The target is LptC from Flammeovirgaceae, the periplasmic protein of the ABC transporter that exports lipopolysaccharide. The sequence used here may cover just one domain.

Target sequence: MKNKLISLLLLGAIFGGCQKTKTKKELSLMLDPNTPEYMSKNVVMTVTENTKLNMKMEAALQLRYSDGNEHFPEGIFITTYDPKGEKQSTLVADSAIYYEKEHVYKAMGNVVLIDLNKEQTLETDTLNYNKNNGDIYTDTKVKITADGLITYGTGLKANQHNPDDYEILNVEGSAYID

The site centres on the target's stretch from Y38 to N50, mostly β-strand, with Q62, R64, E70 and K131 nearby. The binder is a 68-residue miniprotein.

Starting design: SKREVEVEVQGEGGIELLADLFIEVVEDIVEDAENEEQKEKILEKTKEKAEEALENGESKITVDFEIN

Computed backbone of the complex, before any changes:
Amino acid sequence: MKNKLISLLLLGAIFGGCQKTKTKKELSLMLDPNTPEYMSKNVVMTVTENTKLNMKMEAALQLRYSDGNEHFPEGIFITTYDPKGEKQSTLVADSAIYYEKEHVYKAMGNVVLIDLNKEQTLETDTLNYNKNNGDIYTDTKVKITADGLITYGTGLKANQHNPDDYEILNVEGSAYID
Amino acid sequence: SKREVEVEVQGEGGIELLADLFIEVVEDIVEDAENEEQKEKILEKTKEKAEEALENGESKITVDFEIN
């Protein structure tokens, strides 16, 4: 079993460029990076785990390119759910890109992330999520609203596995709201 | 433990999107698994299910697996 598994991994690396014969249409799309490989309109995606809703994503337009990148030029709206089936968080943005090579999602334009359990809101111009290590970050202005306090800054770092340990890189001020 | 993951996509032209997203969702779920052989088997089964759904024009894909 171990020897077969090791051999399959090596063969996979050798065959990576020659495993499939591309159709004429697929080859044409691979040669024109400005033409999407496919598109989807009015997308509603749901993810269910063990019969419980985990996540819902809505997007008016999704474009997939031959390099594996995905664009959501008309916006995204994502809702996550806790194990009790209640909303846990929401994310909205004017657009998004998934960068396949880097494994990074980038939300752009009027980004609003709400943590419903902690009653916290992050507003920013861009927000990056590294799928490989769980890092959440931006180098743009941030506005965090929590418990009647607004904190302004530039830059933010967090990790999805330790979300309470977020850091604002340059705190610029705070204001208490009634 | 036994896991069942289901992804459904609605929308015009969503079948290819469903196949790609299903693979990404399962990859994320098994990301922290310590047993690489088990992870690889789960991902191979996942790719087979996605290919079947694409071929059959399905809007929903389900996979079940054991992960420790």
């Amino acid at each position: 079993m171990k020897n077969k598994l090791i051999s399959l991994l090596l063969l996979g690396a050798i065959f990576g460029g020659c495993q499939k014969t591309k159709t004429k249409k697929e080859l044409s799309l691979m040669l024109d990076p400005n033409t999407p490989e496919y598109m989807s309109k009015n997308v509603v995606m749901t993810v269910t785990e063990n019969t419980k809703l985990n996540m819902k994503m809505e997007a008016a337009l999704q474009l997939r390119y031959s390099d594996g990148n995905e664009h959501f030029p008309e916006g995204i709206f994502i809702t996550t759910y806790d194990p009790k089936g209640e909303k846990q968080s929401t994310l909205v943005a004017d657009s998004a890109i998934y960068y396949e090579k880097e494994h990074v999602y980038k939300a752009m334009g009027n980004v609003v992330l709400i943590d419903l359990n902690k009653e916290q809101t992050l507003e920013t111009d861009t927000l990056n999520y590294n799928k490989n290590n769980g890092d959440i970050y931006t180098d743009t202005k941030v506005k965090i609203t929590a418990d009647g306090l607004i904190t302004y800054g530039t830059g933010l770092k967090a990790n999805q596995h330790n979300p309470d340990d977020y850091e604002i890189l340059n705190v610029e001020g705070s204001a208490y709201i009634d | 433990s036994k896991r069942e993951v289901e992804v459904e996509v609605q929308g015009e032209g969503g079948i290819e999107l469903l196949a790609d997203l299903f693979i990404e969702v399962v990859e994320d779920i098994v990301e922290d698994a310590e047993n690489e052989e088990q992870k690889e088997k789960i991902l191979e089964k996942t790719k087979e299910k996605a290919e079947e759904a694409l071929e059959n024009g399905e809007s929903k894909i389900t996979v079940d697996f054991e992960i420790n």

At the start, the binder's first strand pairs with that stretch through backbone hydrogen bonds. A short loop passes target S40 and K41, and the binder's first helix lies across target Y38, V43, M45 and V47. All structures and binding outcomes here come from computation, and none has been measured.

Round 1 makes two replacements in the first helix, G14V and L17I. Relative to the starting design, the variant probably binds better. Binder G14 only grazes target S40, whereas V14 rests against V43. Position 17 trades target V43 and Q62 for Y38, and binder D20 settles against target R64. Fuller nonpolar coverage is a plausible reason, though neither replacement can be credited alone. Both are carried forward.

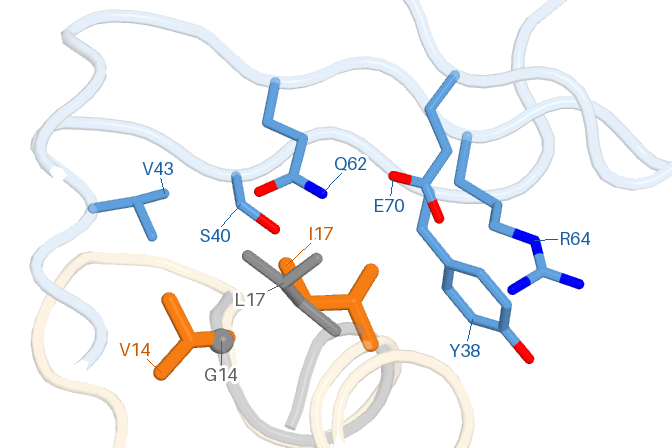
L17I and G14V near target Y38, S40, V43, Q62 and R64, with old side chains gray, new ones orange and target residues blue. Here and below, any dashes link polar atoms that lie close in one sampled model; the text counts only contacts that most of the models share.

Round 2 tries G13E in the loop before the helix. Once it is made, the predicted interaction with the target is severely undermined. The backbone hydrogen bond to target S40 survives, but binder V14 leaves target V43 and binder D32 loses a hydrogen bond to target H161. A long, charged side chain may sit badly in this turn and disturb the helix that follows. G13 stays.

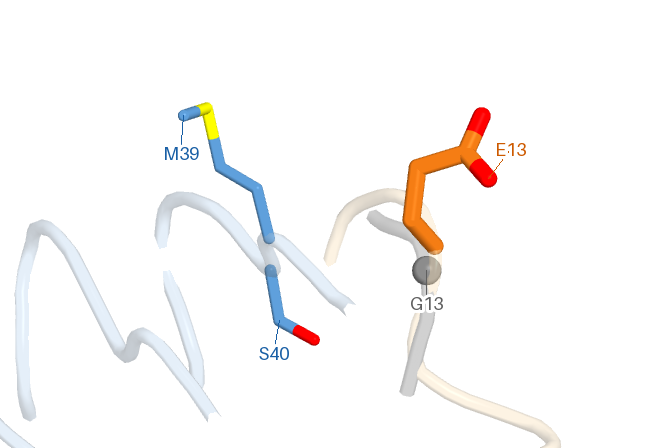
G13E beside target M39 and S40.

Round 3 tests the neighbouring loop position with E12F. Under this replacement, predicted affinity goes down sharply. Like the glutamate, F12 pairs its backbone with target K41 and lies against that residue. The losses are elsewhere, as binder V14, E24 and D32 part from target V43, Y105 and H161, respectively. An aromatic ring may be a poorer neighbour for lysine than an acid is, though the local contacts show no such difference. E12 stays.

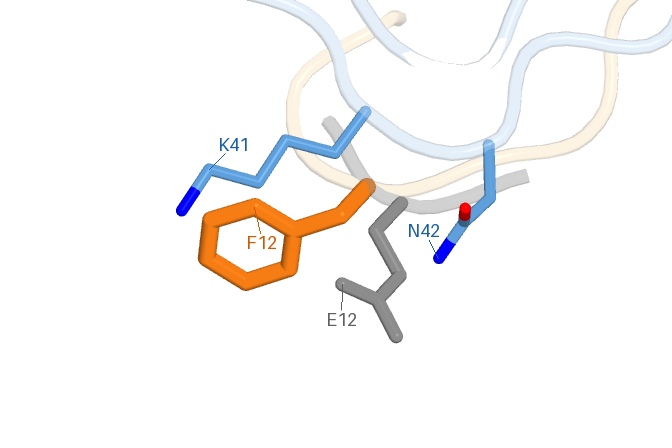
E12F beside target K41 and N42.

Round 4 introduces E31D at the far end of the helix. In terms of binding, it presumably leaves the binder on par with the best design so far. E31 only brushes the target around K131 and H161, and the shorter aspartate has no lasting partner. The binder moves somewhat: its E24 gains a salt bridge to target K131, while hydrogen bonds to target Y105 and H161 disappear. These changes may cancel out, and E31D is not kept.

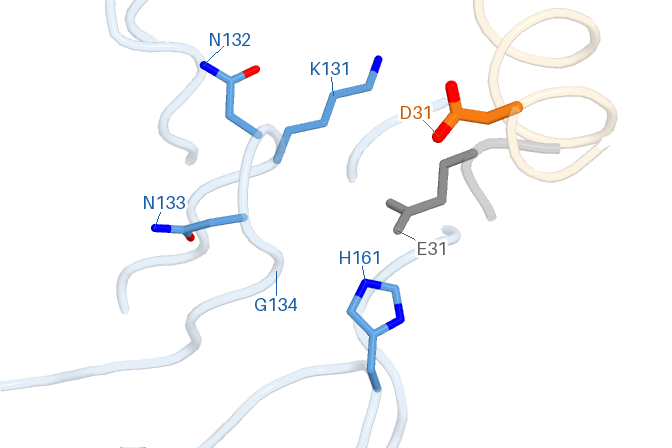
E31D near target K131, N132, N133, G134 and H161.

Round 5 combines E4L, V14A and E31M, and the predicted result for binding is parity with the best design so far. Binder L4 keeps the hydrogen bonds to target N50, as expected of bonds made by the backbone. A14 gives up target V43, M31 finds no stable partner, and binder E24 again bridges to target K131. The V14 contact thus looks dispensable, unless the other changes compensate. None is kept.

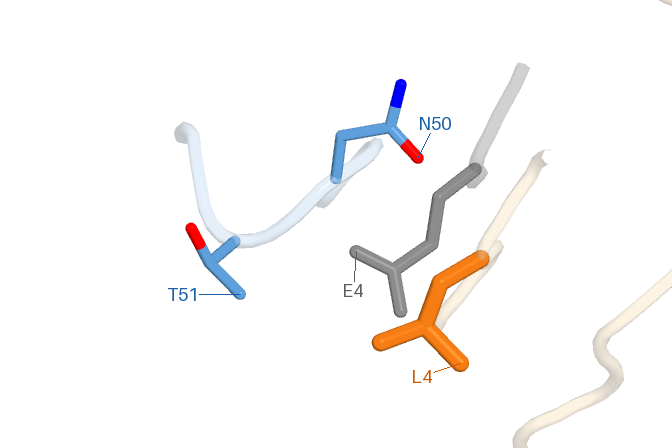
E4L beside target N50 and T51.

Round 6 returns to the loop with G13F. Relative to the best design so far, it probably binds far worse. Glycine bonds to target S40 through its backbone, but the variant cannot be placed reliably, so its contacts are unknown. Together with G13E, this suggests that the turn has trouble accommodating long or bulky side chains. G13 again stays.

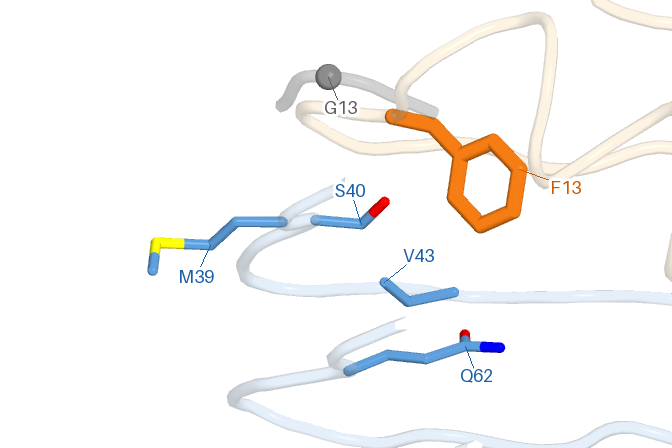
G13F, with the variant laid onto the earlier design's pose, near target M39, S40, V43 and Q62.

Round 7 makes D20F in the middle of the helix. With this replacement, the interaction is predicted to be strengthened. Binder D20 lies against target R64 and forms a salt bridge with it. F20 gives up the bridge but contacts both R64 and Y38. A ring can lie along arginine's flat guanidinium group and cover part of a tyrosine, which may be worth more here than an exposed ion pair. D20F joins the best design so far.

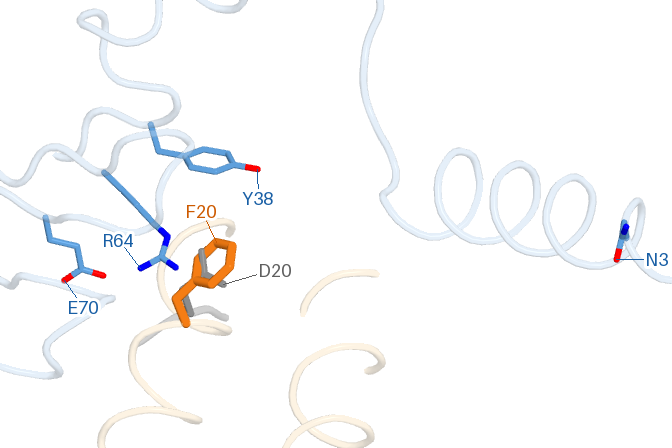
D20F near target N3, Y38, R64 and E70.

Round 8 pairs V7A in the strand with D28Y in the helix. Under these replacements, predicted affinity goes down. Binder V7 nestles against target M45 and V47, which alanine scarcely reaches. Y28 loses the aspartate's salt bridge to target K131 and gains no lasting contact, while binder I17 leaves target Y38. Either the thinner packing or the missing charge could be responsible, and both replacements are dropped.

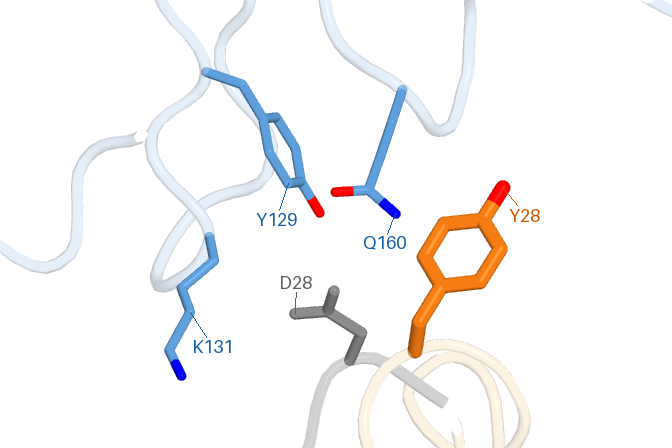
D28Y near target Y129, K131 and Q160.

Round 9 tries K2L at the start of the strand. For binding, this presumably puts the variant level with the best design so far. Lysine and leucine alike only skim target N50, so the position seems too peripheral for its chemistry to matter much. K2 stays.

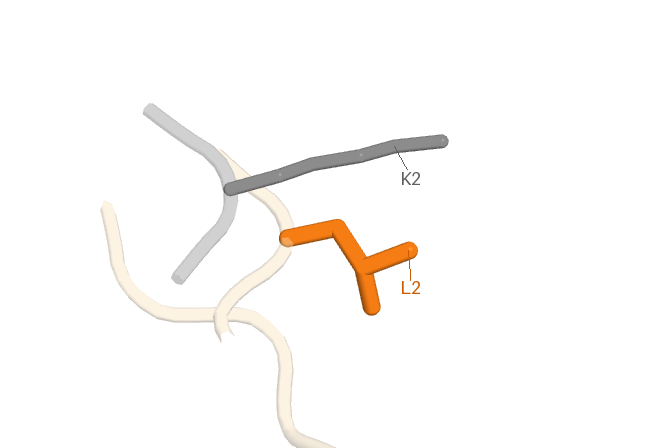
K2L, with no target residue close enough to be drawn.

Round 10 examines Q10K, E16Q and L21N, and the predicted result is a loss of binding relative to the best design so far. Each position keeps its target partner: K10 pairs with the backbone of V44, Q16 lies against Y38, and N21 against M45. However, binder V14 and I17 lose target V43 and Y38. The helix may be seated less well, but the cause cannot be assigned to one replacement. All are dropped.

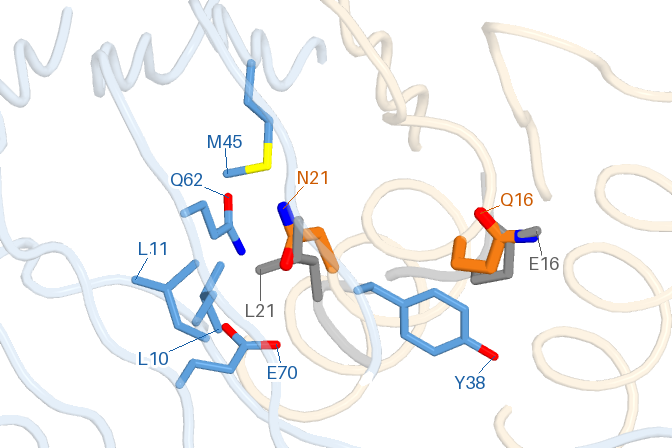
L21N and E16Q near target L11, Y38, M45, Q62 and E70.

Round 11 brings E6H, E8W and D28E. Relative to the best design so far, the variant probably binds much worse. Beforehand, binder E6 and E8 pair with the backbone of target T48 and T46, and D28 bridges to target K131. Afterwards there is no trustworthy arrangement of the complex to inspect. Large rings might disrupt the strand pairing, but that is conjecture. Nothing is carried forward.

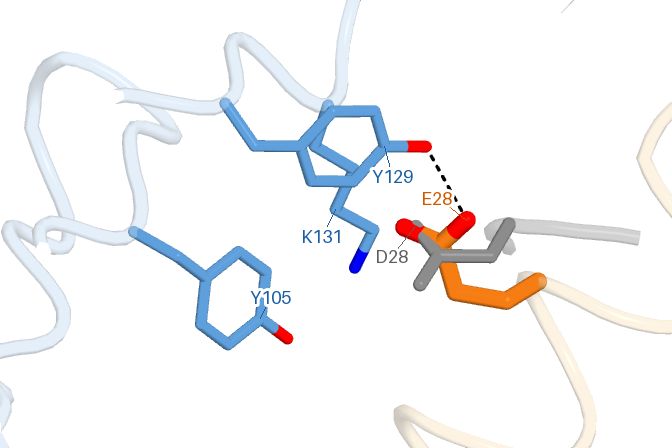
D28E near target Y105, Y129 and K131.

Round 12 makes E4N alone. Once it is in place, the predicted interaction is preserved. Asparagine keeps the same backbone hydrogen bonds to target N50, as leucine does in round 5. The main chain appears to do the work at this position, and E4 stays.

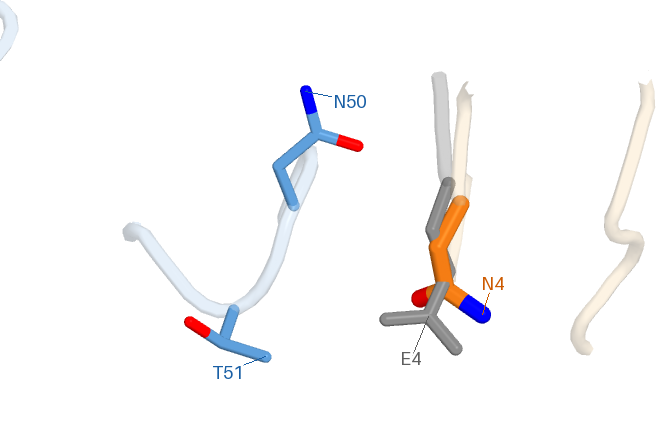
E4N beside target N50 and T51.

Round 13 combines E6S, E16W and D28K. Under this set, predicted affinity falls steeply. Binder S6 still pairs with target T48, and W16 still meets Y38. K28 exchanges the salt bridge to target K131 for hydrogen bonds to Y129, Q160 and the K131 backbone. Binder E27 also loses its bridge to K131, and V14 and I17 lose target V43 and Y38. Charge reversal beside a lysine and crowding by tryptophan are both possible causes. The set is discarded.

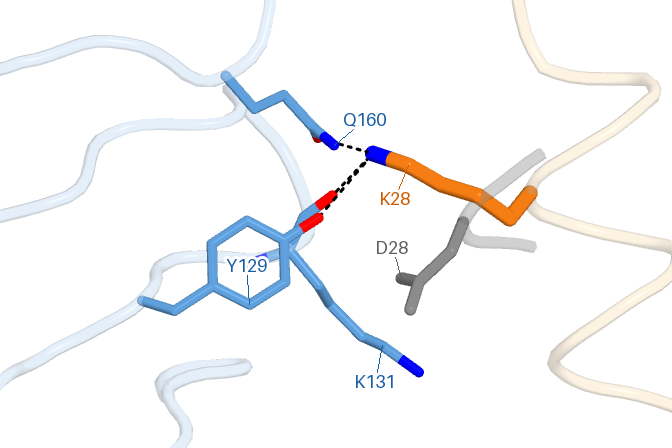
D28K near target Y129, K131 and Q160.

Round 14 tests E6I, E12Q and L21F. In binding terms, these presumably make the variant a match for the best design so far. The backbone pairing of I6 and Q12 holds, Q12 adds a hydrogen bond to target N42, and F21 reaches target M57 as well as M45. Binder I17 moves from target Y38 to V43, which V14 leaves. Position 12 apparently can do without a negative charge, at least in this combination. None is kept.

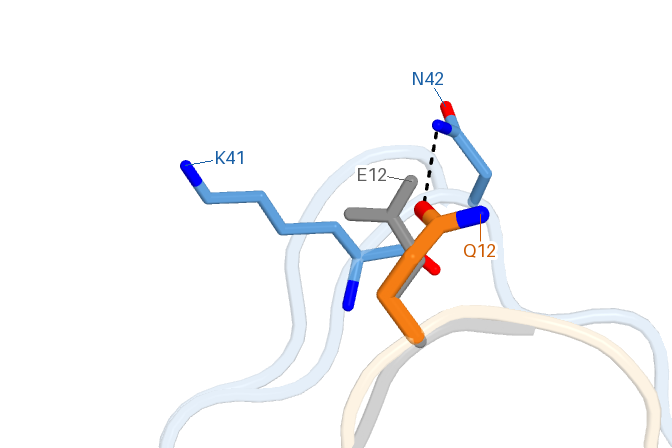
E12Q beside target K41 and N42.

Round 15 examines V9M, G13N and L21N, and the predicted result is a gain in binding over the best design so far. Binder M9 extends valine's contact with target M45 to V43, which V14 vacates as the binder repositions. N13 keeps the backbone bond to target S40, perhaps because asparagine, like glycine, readily adopts unusual turn conformations. N21 stays against target M45 and adds hydrogen bonds to Q62 and E70. Those bonds are not seen with L21N in round 10, so its value may depend on the surrounding residues. No replacement is isolated, and all three are carried forward.

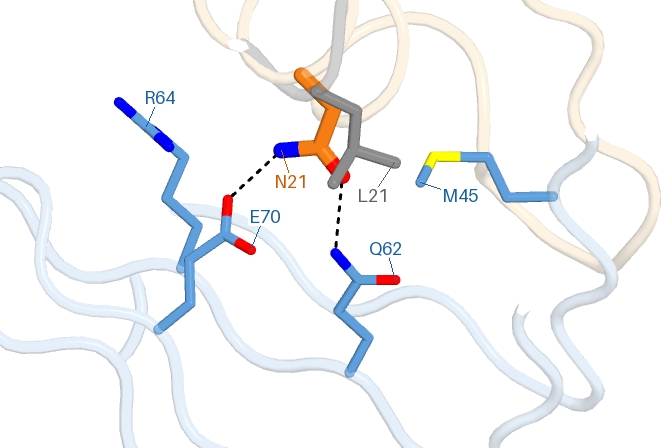
L21N near target M45, Q62, R64 and E70.

Round 16 makes E6T, I17V and I23V. Relative to the best design so far, the variant probably binds about the same. T6 maintains the pairing with target T48. Binder I17 by now touches target Y38, Q62 and R64, of which valine retains only Y38, and V23 loses isoleucine's contact with target L8. A new hydrogen bond from binder N13 to the backbone of target M39 may offset this trimming. The replacements are not adopted.

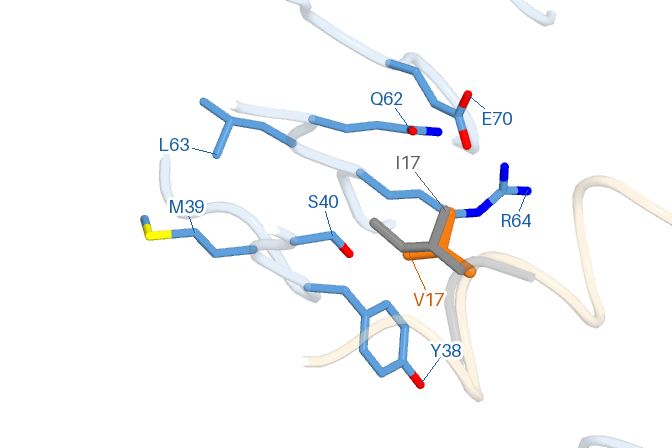
I17V near target Y38, S40, Q62, R64 and E70.

Round 17 pairs E31K with N35D, in the loop after the helix. Once they are made, the modelled interaction is essentially preserved. Where E31 only grazes the target, K31 hydrogen-bonds to target Y129, Q160 and the K131 backbone. Binder N13 again reaches target M39, but D28 loses its salt bridge to K131. Position 35 has no regular partner either way. The polar contacts seem to trade evenly, and neither replacement is kept.

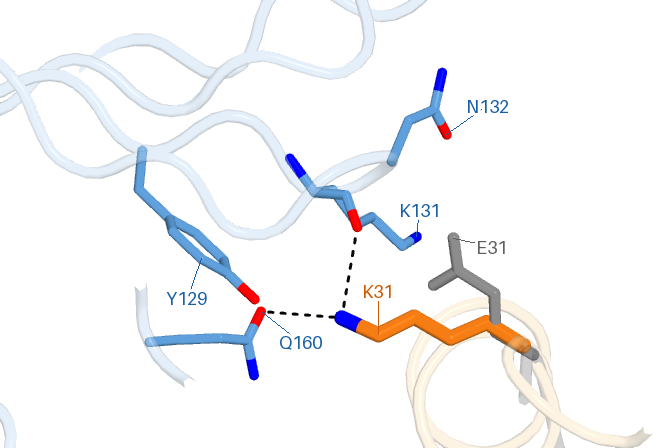
E31K near target Y129, K131, N132 and Q160.

Round 18 tries E6M, F20D and D32E. Under these replacements, predicted affinity holds steady. Binder M6 adds side-chain contact with target T48, and position 32 remains at the fringe of target H161. D20 restores the salt bridge to target R64 but gives up the ring's contacts with L8 and Y38. Given round 7, M6 may be compensating, or F20 may matter less in the repositioned binder. None is adopted.

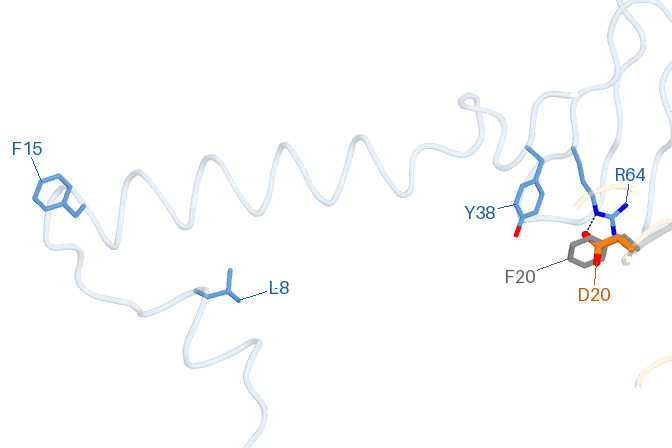
F20D near target L8, F15, Y38 and R64.

The best design overall comes from round 15 and carries V9M, G13N, G14V, L17I, D20F and L21N. It is predicted to bind far better than the starting design, and its interface is modelled with confidence.

Final design: SKREVEVEMQGENVIEILAFNFIEVVEDIVEDAENEEQKEKILEKTKEKAEEALENGESKITVDFEIN

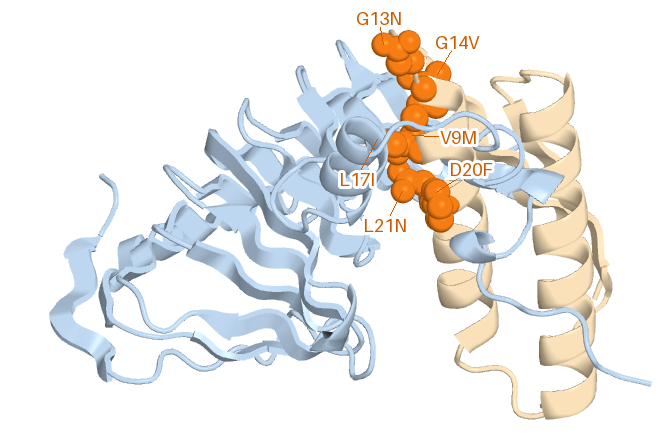
The whole final complex, with the target pale blue, the binder pale orange and side chains that differ from the start as orange spheres.

The predictions favor a binder whose strand pairs with the target's backbone, using binder positions 4, 6, 8, 10 and 12 against target N50, T48, T46, V44 and K41. Positions 4 and 6 accept varied side chains. The packing face calls for nonpolar residues, with V7, M9 and V25 covering target V43, M45 and V47.

Along the helix, they favor I17 and an aromatic residue at 20 against target Y38 and R64. D20F is the only replacement to improve predicted binding by itself, although aspartate serves in another combination. Position 21 can be nonpolar against target M45, or an asparagine placed to reach Q62 and E70. Aspartate at 28, facing target K131, is the cautious choice: every variant replacing it fares worse, but always with other changes, and its salt bridge can be traded away.

The loop is best kept with glycine or asparagine at 13 and a polar residue such as glutamate or glutamine at 12. The clearest things to avoid are glutamate or phenylalanine at 13 and phenylalanine at 12, each of which alone causes a large predicted loss. The replacements tried at peripheral positions 2, 31, 32 and 35 bring no predicted gain.